Student: The target is bacterial redox-active disulfide protein 2: MIQVKILGTGCAKCNQLADAVKALIAADSIVAEVEKVEDIQKIMSYNVLSTPALVVDGEVRASGRVPSADELRSLLSPKAKGCCCKGSSGSSCC

The starting antibody Fv, with heavy (H:) and light (L:) chains each numbered sequentially, is: VH: QVQLVESGAEVKKPGSSVKVSCKASGGNFRNSAFSWVRQAPGQGPEWMGGIQPLKGFAKYAPKFQGRVTITADDFAGTVYMELSSLRSEDTAMYYCAKIDFENYDWVFAVWGKGTTVTVSS VL: QSVLTQPPSVSAAPGQKVTISCSGSSSNIGSSDVSWYQQLPGTAPKLLIYDNDERPSGIPDRFSGSKSGTSATLGITGLQTGDEADYYCGTLDTREIDYYVFGGGTKLTVL

Predicted starting complex, target first:
């Protein structure tokens, strides 16, 4: 089961992202749990500089934008090719 | 209302480093994200990178990756930018700016007045 | 060279309308919302438009924005001499990592 979190304080884009993700999960029959995270201190516990942000299995896959439906499909896949933070042993993130 | 004040102007020699500070007041520092943007004379702004102080997460534009380090001090309410291996092309006005987490994506609604870094022999 | 391309200058008479273009690609304007900034002489940039066409509080409605495909446009009607400034577009670029980019700027002269 994919754990999806939508980070944002209830802004219009935050709701847009949440709706797009839920629609795609339903349309593609993705086994996922979606949670909206609206507490700003909880949001700031993630590697983000802006909202809305998409978190998939604890990894920030997009922030500061609402990806297209096609990109969202890729970002929600179990082996998504989202942004990762580069480090000696880390992943890059957006 | 948030106010951002950068440290004073600096003159540096090529090959050295500079560290500029940005004191933030009038807001919740730990619930904010901040960016450094520079602007060379007669040119447009360039985003250098940003930081989210609560977690200490920093992100850099590809052009500056490896030369810039952005840090924050929660106690002092201050964000820092250090640029190494300075060259004459780094002569610019350097601004700090706040990213508004609640109402906007990647939008710089609050800017400091800027500080000059001059790199000359 | 700037990732986002703007004309270097535009001019018009007081009371007229002007548009300022910002050309990008599918990896920036085509995939992310555009903001516009006004920079009066000797000052820091100031947010003018966000989310392609939204105005922050205090920005008069004679400033407008739009986006189509990989291009964005700032419109200014009822030009005033106080509008003489540099104008910059900005958005996310998504080619490598998502990072912010600005246009090279457009100098507006009100004649």
């Amino acid at each position: 089961m994919i754990q999806v979190k939508i980070l944002g304080t209830g802004c219009a884009k935050c709701n847009q992202l949440a709706d797009a993700v839920k629609a795609l999960i339903a349309a593609d029959s993705i086994v996922a749990e979606v949670e909206k995270v609206e507490d700003i201190q909880k949001i700031m516990s993630y590697n983000v500089l802006s909202t809305p942000a998409l978190v998939v299995d604890g990894e920030v896959r997009a922030s500061g934008r609402v990806p297209s439906a096609d990109e969202l499909r890729s970002l929600l896949s179990p082996k998504a090719k989202g942004c990762c933070c580069k480090g000696s042993s880390g992943s890059s993130c957006c | 209302q948030v106010q951002l004040v950068e440290s004073g102007a600096e003159v540096k020699k090529p090959g050295s480093s500079v560290k500029v500070s940005c004191k933030a007041s009038g807001g919740n520092f730990r619930n904010s994200a901040f960016s450094w943007v520079r602007q060379a004379p007669g040119q447009g702004p360039e985003w250098m990178g940003g930081i989210q102080p609560l977690k200490g997460f920093a992100k850099y534009a590809p052009k500056f990756q490896g030369r810039v380090t952005i840090t924050a001090d929660d106690f002092a309410g201050t964000v820092y930018m250090e640029l190494s291996s300075l060259r004459s092309e780094d002569t610019a006005m350097y601004y700090c700016a706040k990213i508004d987490f609640e109402n906007y994506d990647w939008v710089f609604a609050v800017w400091g007045k800027g500080t000059t870094v001059t790199v000359s022999s | 060279q700037s990732v986002l391309t703007q004309p270097p200058s535009v001019s018009a008479a007081p009371g007229q309308k002007v548009t300022i273009s910002c050309s990008g690609s599918s990896s920036n304007i085509g995939s992310s919302d555009v903001s516009w900034y006004q920079q009066l002489p000797g000052t820091a940039p100031k947010l003018l438009i966000y989310d392609n066409d939204e105005r922050p509080s205090g920005i008069p409605d004679r400033f407008s924005g739009s986006k189509s495909g990989t291009s964005a446009t700032l419109g200014i009607t009822g030009l005033q001499t106080g509008d003489e400034a540099d104008y910059y577009c900005g958005t996310l670029d998504t080619r490598e990592i998502d990072y912010y980019v600005f246009g090279g700027g457009t100098k507006l002269t009100v004649l």

Tutor: All structures and binding changes here are computed predictions, not experimental observations.

Student: What does histidine in place of H:Arg30 do?

Tutor: The calculation has no real preference, so the starting design remains the current lead. Either side chain at this CDR-H1 position only grazes the target's Met44, so there seems little to gain or lose.

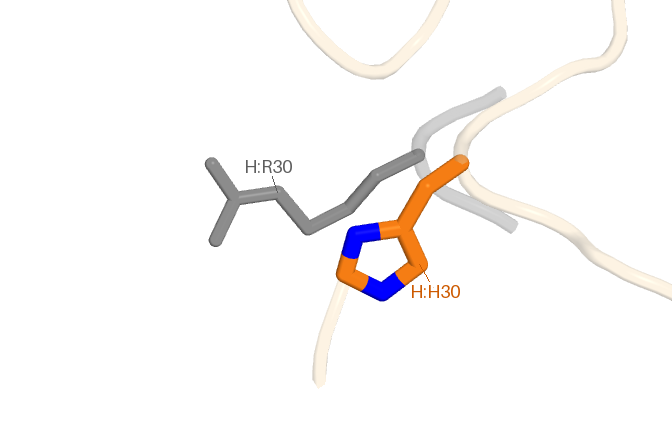
Histidine in place of H:Arg30, with the old side chain gray and the new one orange; target residues, blue in close-ups, are too distant to appear. In every panel, a dashed line is a polar contact in that particular model; only those that persist from model to model count as bonds in the text.

Student: What about threonine in place of H:Ala58, with alanine in place of H:Asp105?

Tutor: This design is favored by the calculation and becomes the current lead. In CDR-H2, H:Ala58 has no lasting target contact, whereas threonine hydrogen-bonds to the target's Ser89, including backbone to backbone. In CDR-H3, H:Asp105 gives up a salt bridge with the target's Lys13, and the alanine only brushes its Thr51, Pro52 and Gly64. H:Trp106 also loses a hydrogen bond to the target backbone at Ser63. The new bonds may outweigh these losses, but neither replacement can be credited alone.

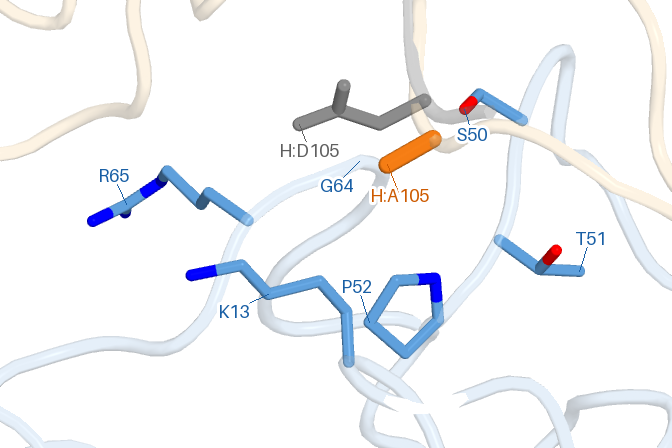
Alanine in place of H:Asp105, with target residues Lys13, Ser50, Thr51, Pro52, Gly64 and Arg65.

Student: And lysine in place of H:Ala109?

Tutor: It comes out about level with the current lead and is not kept. Neither residue at this CDR-H3 position holds a contact with the target. Elsewhere, H:Asn31 gains a hydrogen bond to target Gln41 and H:Ala105 meets target Lys13, while L:Leu92 leaves target Gly64.

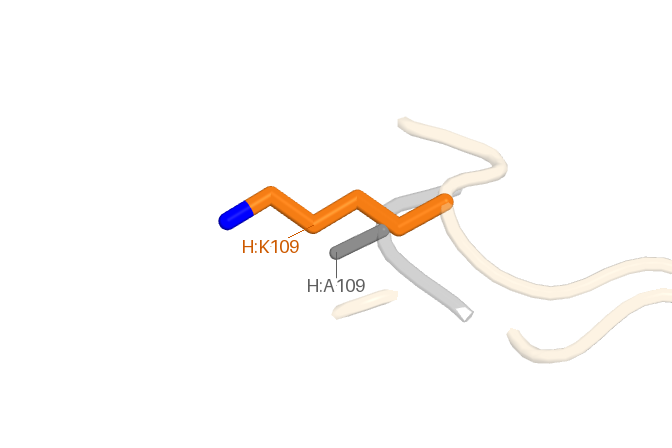
Lysine in place of H:Ala109, with no target residue near enough to show.

Student: How does methionine in place of L:Tyr99 fare?

Tutor: The calculation favors it, and it joins the current lead. Neither side chain makes steady contact with the target, so the effect is probably indirect, perhaps through the shape of CDR-L3. Its neighbor L:Ile97 now rests against target Arg61, and L:Asp98 trades a salt bridge with target Arg65 for a hydrogen bond to the backbone of target Leu49. H:Ala105 also gains contact with target Lys13, while H:Lys59 parts from target Leu49 and H:Trp106 from target Gly64.

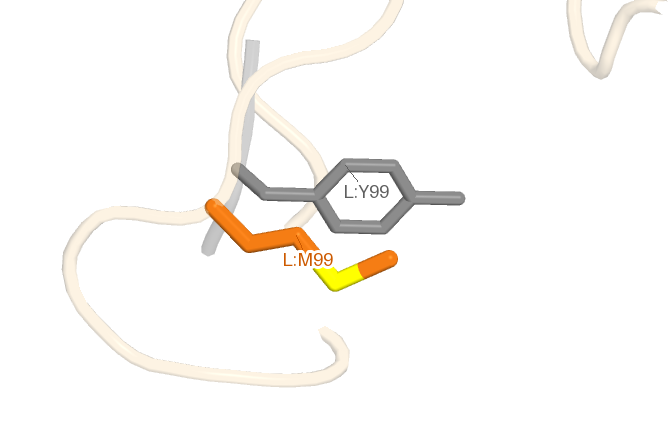
Methionine in place of L:Tyr99, with no target residue close enough to draw.

Student: What happens with aspartate in place of H:Asn31?

Tutor: The prediction hardly moves, and the current lead stands. These similarly shaped residues both lie against target Ile40 from CDR-H1, and the added charge finds no new partner.

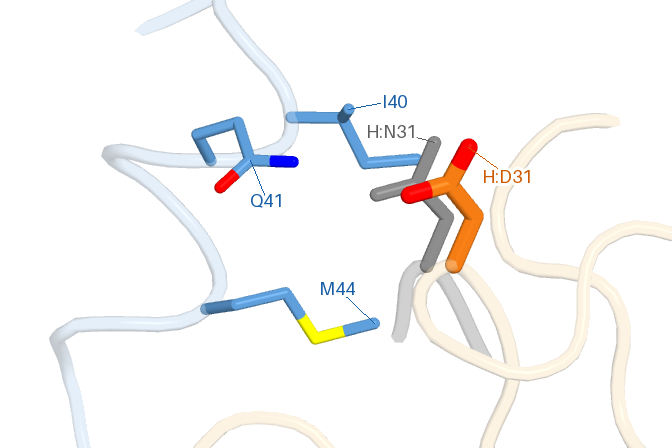
Aspartate in place of H:Asn31, with target residues Ile40, Gln41 and Met44.

Student: And glutamate in place of L:Asp98?

Tutor: That is disfavored by the calculation, so aspartate stays. Aspartate touches target Leu49 and hydrogen-bonds to its backbone and to target Ser63. The longer glutamate still bonds to Ser63 but leaves Leu49 for the target's Ala62 and Arg65, forming a salt bridge with the arginine. L:Ile97 also loses target Arg61. The hold on the Leu49 backbone may be worth more than a charge pair.

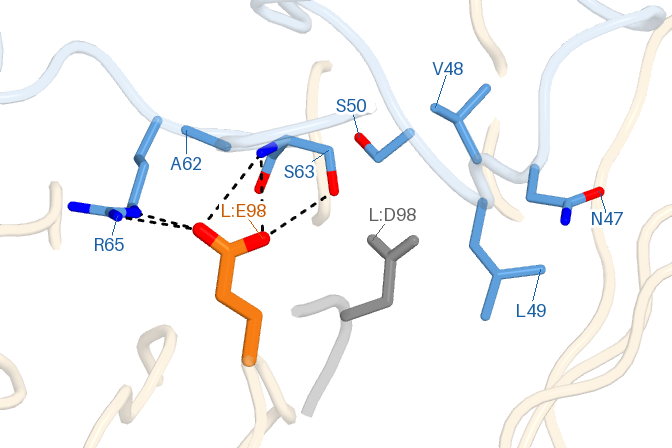
Glutamate in place of L:Asp98, with target residues including Leu49, Ala62, Ser63 and Arg65.

Student: What of isoleucine in place of H:Trp106, plus glycine in place of L:Leu92?

Tutor: The calculation neither favors nor disfavors the pair, and it is not carried forward. The tryptophan lies against target Leu49 and Ser50, and the leucine against target Gly64 and Arg65, while neither smaller residue keeps a steady contact. H:Ala105 loses contacts too. However, H:Tyr104 reaches target Cys11 and L:Asp98 bonds to the backbone of target Ser50. These gains may compensate, though the contacts do not fully explain the tolerance.

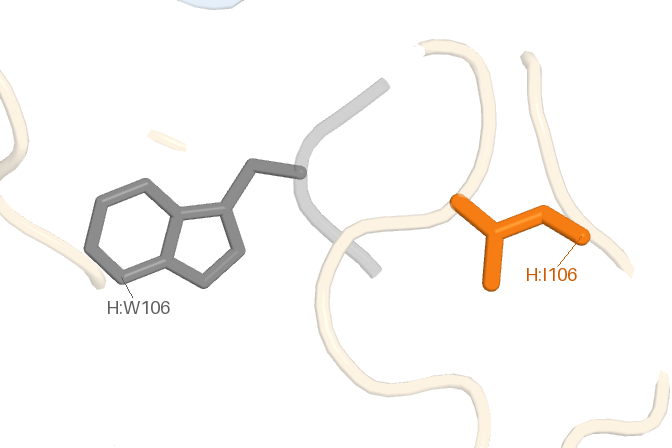
Isoleucine in place of H:Trp106, with the old binder overlaid on the new pose and no target residue near enough to show.

Student: How about aspartate in place of H:Leu54 and glutamate in place of H:Phe101?

Tutor: The calculation disfavors this design, and it is dropped. From CDR-H3, H:Phe101 nestles among the target's Ile43, Met44, Val48, Leu49, Ser50 and Thr51, and its backbone hydrogen-bonds to Thr51. Glutamate keeps none of this. The aspartate in CDR-H2 still meets target Met44, as leucine does, but H:Gln52 loses its bond to that residue's backbone. Burying charge on a largely hydrophobic patch is probably costly, although the two effects cannot be separated.

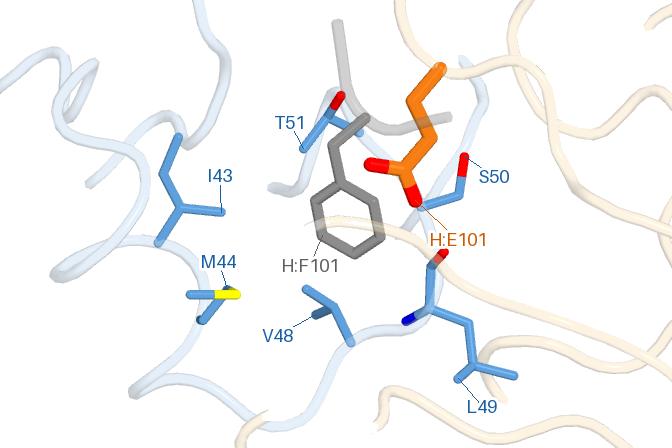
Glutamate in place of H:Phe101, with target residues Ile43, Met44 and Val48 through Thr51.

Student: What does leucine in place of L:Ser32 do?

Tutor: It is strongly disfavored by the calculation, so serine remains. Serine in CDR-L1 only skims target Arg65. Leucine presses against it, but L:Leu92 loses its own contact with that arginine, and H:Ala105 loses target Gly64. The extra bulk may disturb its neighbors' fit, though these shifts hardly account for so large a penalty.

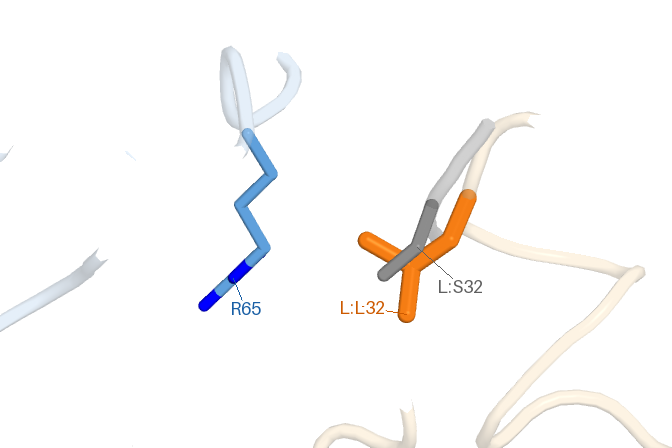
Leucine in place of L:Ser32, with target residue Arg65.

Student: And aspartate in place of H:Ala33, with histidine in place of H:Leu54?

Tutor: The calculation disfavors them by a wide margin, and neither is kept. Histidine preserves the contact with target Met44 and adds a hydrogen bond to target Gln41, while H:Gln52 gains one to the backbone of target Val48. Aspartate, like the alanine in CDR-H1, sits against target Leu49. A carboxylate shielded from water by a leucine is a plausible cause, but no design isolates it.

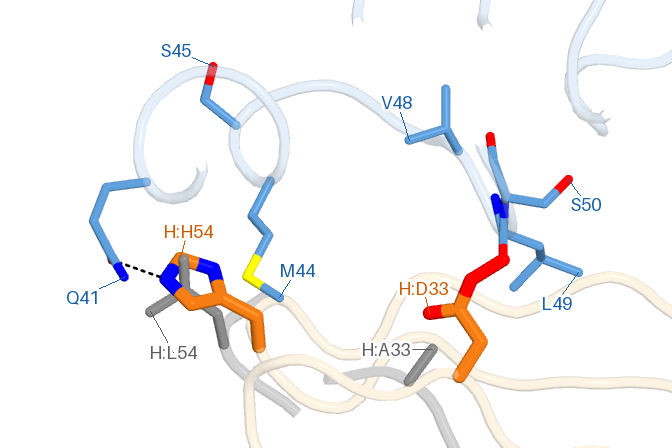
Histidine in place of H:Leu54 and aspartate in place of H:Ala33, with target residues including Gln41, Met44, Val48 and Leu49.

Student: What about valine in place of H:Gly50?

Tutor: Valine is heavily disfavored by the calculation, and glycine stays. The glycine in CDR-H2 is just within reach of target Leu49. Valine makes firmer contact, but H:Ala33 and H:Trp106 both lose that leucine, and H:Phe57 loses target Val48. Having no side chain, glycine seems to leave the room Leu49 needs to settle among the loops.

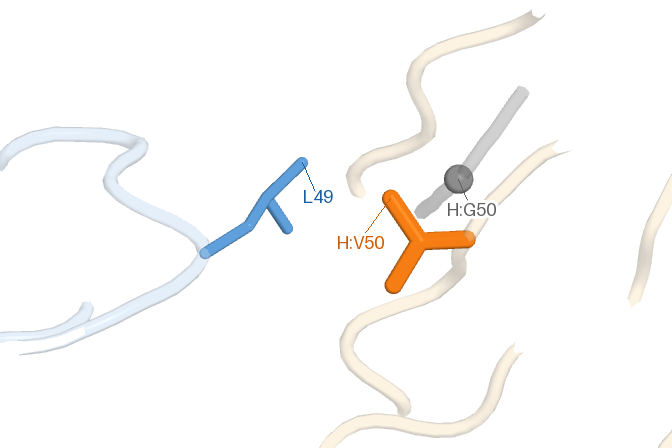
Valine in place of H:Gly50, with target residue Leu49.

Student: How do valine in place of H:Ile99 and glutamine in place of L:Asp98 compare?

Tutor: They roughly tie with the current lead, which is retained. In CDR-H3, valine and isoleucine alike only brush target Leu49 and Ser50. Glutamine keeps hydrogen bonds to the target's Leu49 backbone and Ser63, and adds one to its Asn47 backbone. Since glutamine is about as long as glutamate, this suggests that keeping the Leu49 bond matters more than length or a negative charge.

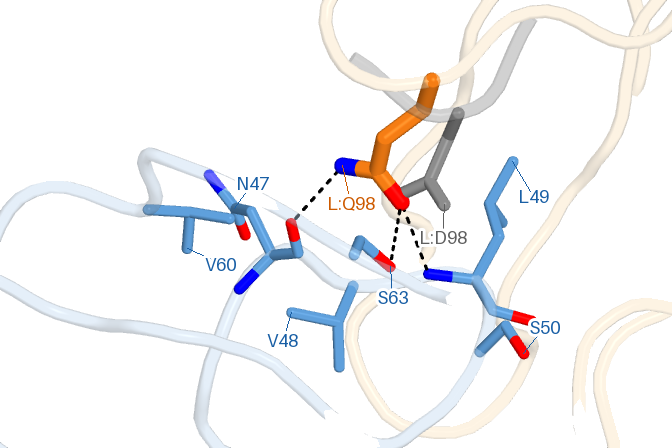
Glutamine in place of L:Asp98, with target residues including Asn47, Val48, Leu49 and Ser63.

Student: What follows from tryptophan in place of H:Gly50 and tyrosine in place of H:Trp106?

Tutor: The calculation strongly disfavors the combination, so it is set aside. The new tryptophan leans on target Leu49, which glycine only grazes, and the tyrosine keeps Leu49 but loses target Ser50. H:Phe57 shifts from the target's Val48 and Leu49 to its Ser45 and Tyr46, and H:Asn31 leaves target Ile40. This fits the crowding inferred for valine at H:50, although the tyrosine may contribute.

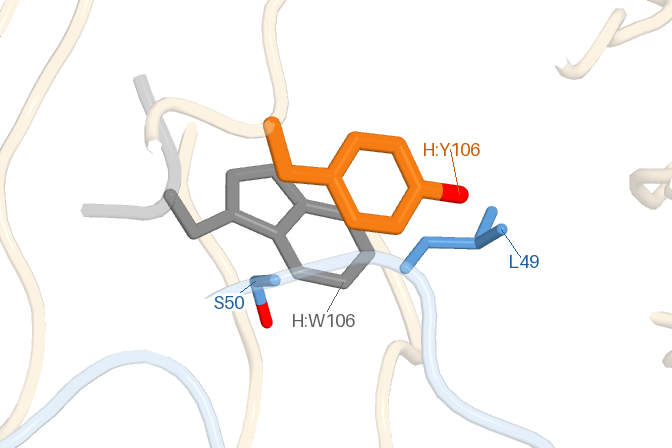
Tyrosine in place of H:Trp106, with target residues Leu49 and Ser50.

Student: And aspartate in place of H:Ile51?

Tutor: The calculation is essentially indifferent, and isoleucine stays. Both residues make only glancing contact with target Leu49 from CDR-H2, so the charge presumably stays clear of the hydrophobic patch.

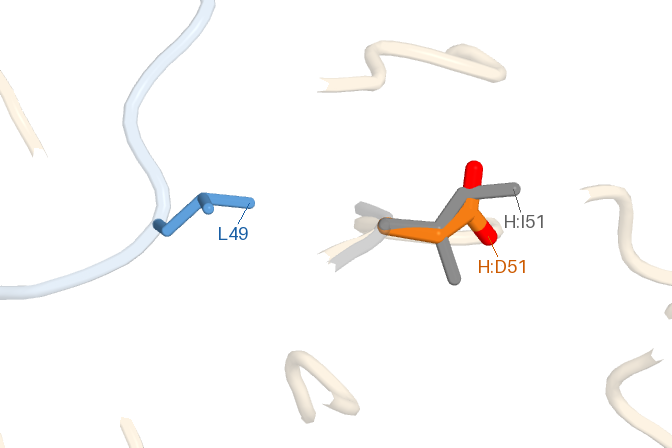
Aspartate in place of H:Ile51, with target residue Leu49.

Student: What about isoleucine in place of H:Phe101, with valine in place of L:Thr94?

Tutor: Neither this design nor the current lead is clearly favored, so nothing changes. Isoleucine loses the target's Ile43 and Val48 but keeps Met44, Leu49, Ser50 and Thr51, along with the backbone hydrogen bond. Valine in CDR-L3 rests against target Arg65, as threonine does. Set beside the glutamate design, this suggests that H:101 needs a hydrophobic side chain more than an aromatic ring.

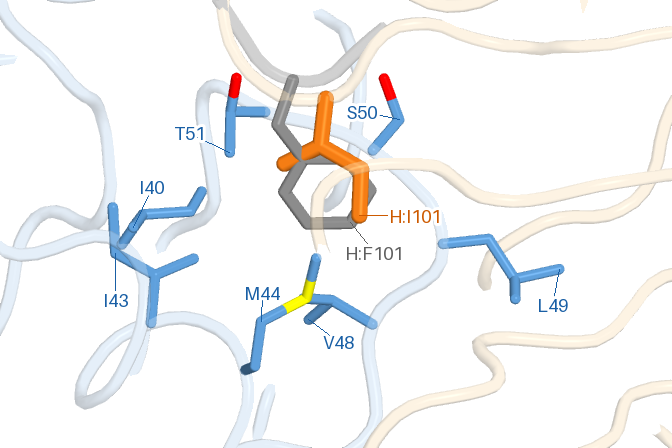
Isoleucine in place of H:Phe101, with target residues Ile40, Ile43, Met44 and Val48 through Thr51.

Student: Which design is best overall?

Tutor: The one with threonine in place of H:Ala58, alanine in place of H:Asp105 and methionine in place of L:Tyr99. The calculation favors it over the start, with moderate confidence in its interface. The bonds from H:Thr58 to target Ser89 are not among its steady contacts, so their importance is uncertain.

Its sequence is: VH: QVQLVESGAEVKKPGSSVKVSCKASGGNFRNSAFSWVRQAPGQGPEWMGGIQPLKGFTKYAPKFQGRVTITADDFAGTVYMELSSLRSEDTAMYYCAKIDFENYAWVFAVWGKGTTVTVSS VL: QSVLTQPPSVSAAPGQKVTISCSGSSSNIGSSDVSWYQQLPGTAPKLLIYDNDERPSGIPDRFSGSKSGTSATLGITGLQTGDEADYYCGTLDTREIDMYVFGGGTKLTVL

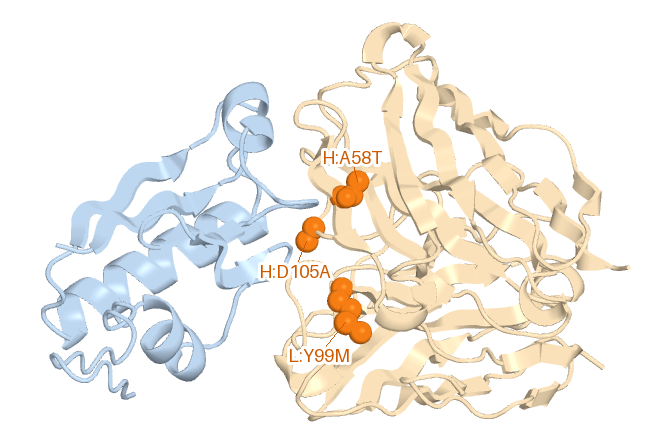
The whole final complex, with the target pale blue, the binder pale orange and side chains that differ from the start as orange spheres.

Student: What does this target want from a binder?

Tutor: The predictions favor an uncrowded, hydrophobic fit around the target's Met44 and its loop from Val48 to Thr51. That means a sizable nonpolar residue at H:101, glycine at H:50, and probably a small uncharged residue at H:33, supported by H:Leu54 and H:Phe57. They also favor hydrogen bonds to the target backbone, as made by H:Gln52 and by aspartate or glutamine at L:98. Target Lys13 keeps salt bridges with L:Asp33 and L:Asp51, though no design tests those positions.

The predictions argue against bulk at H:50, leucine at L:32, glutamate at L:98 and, judging only from paired replacements, acidic residues at H:33 or H:101. A new contact tends to be disfavored when it displaces those its neighbors already make.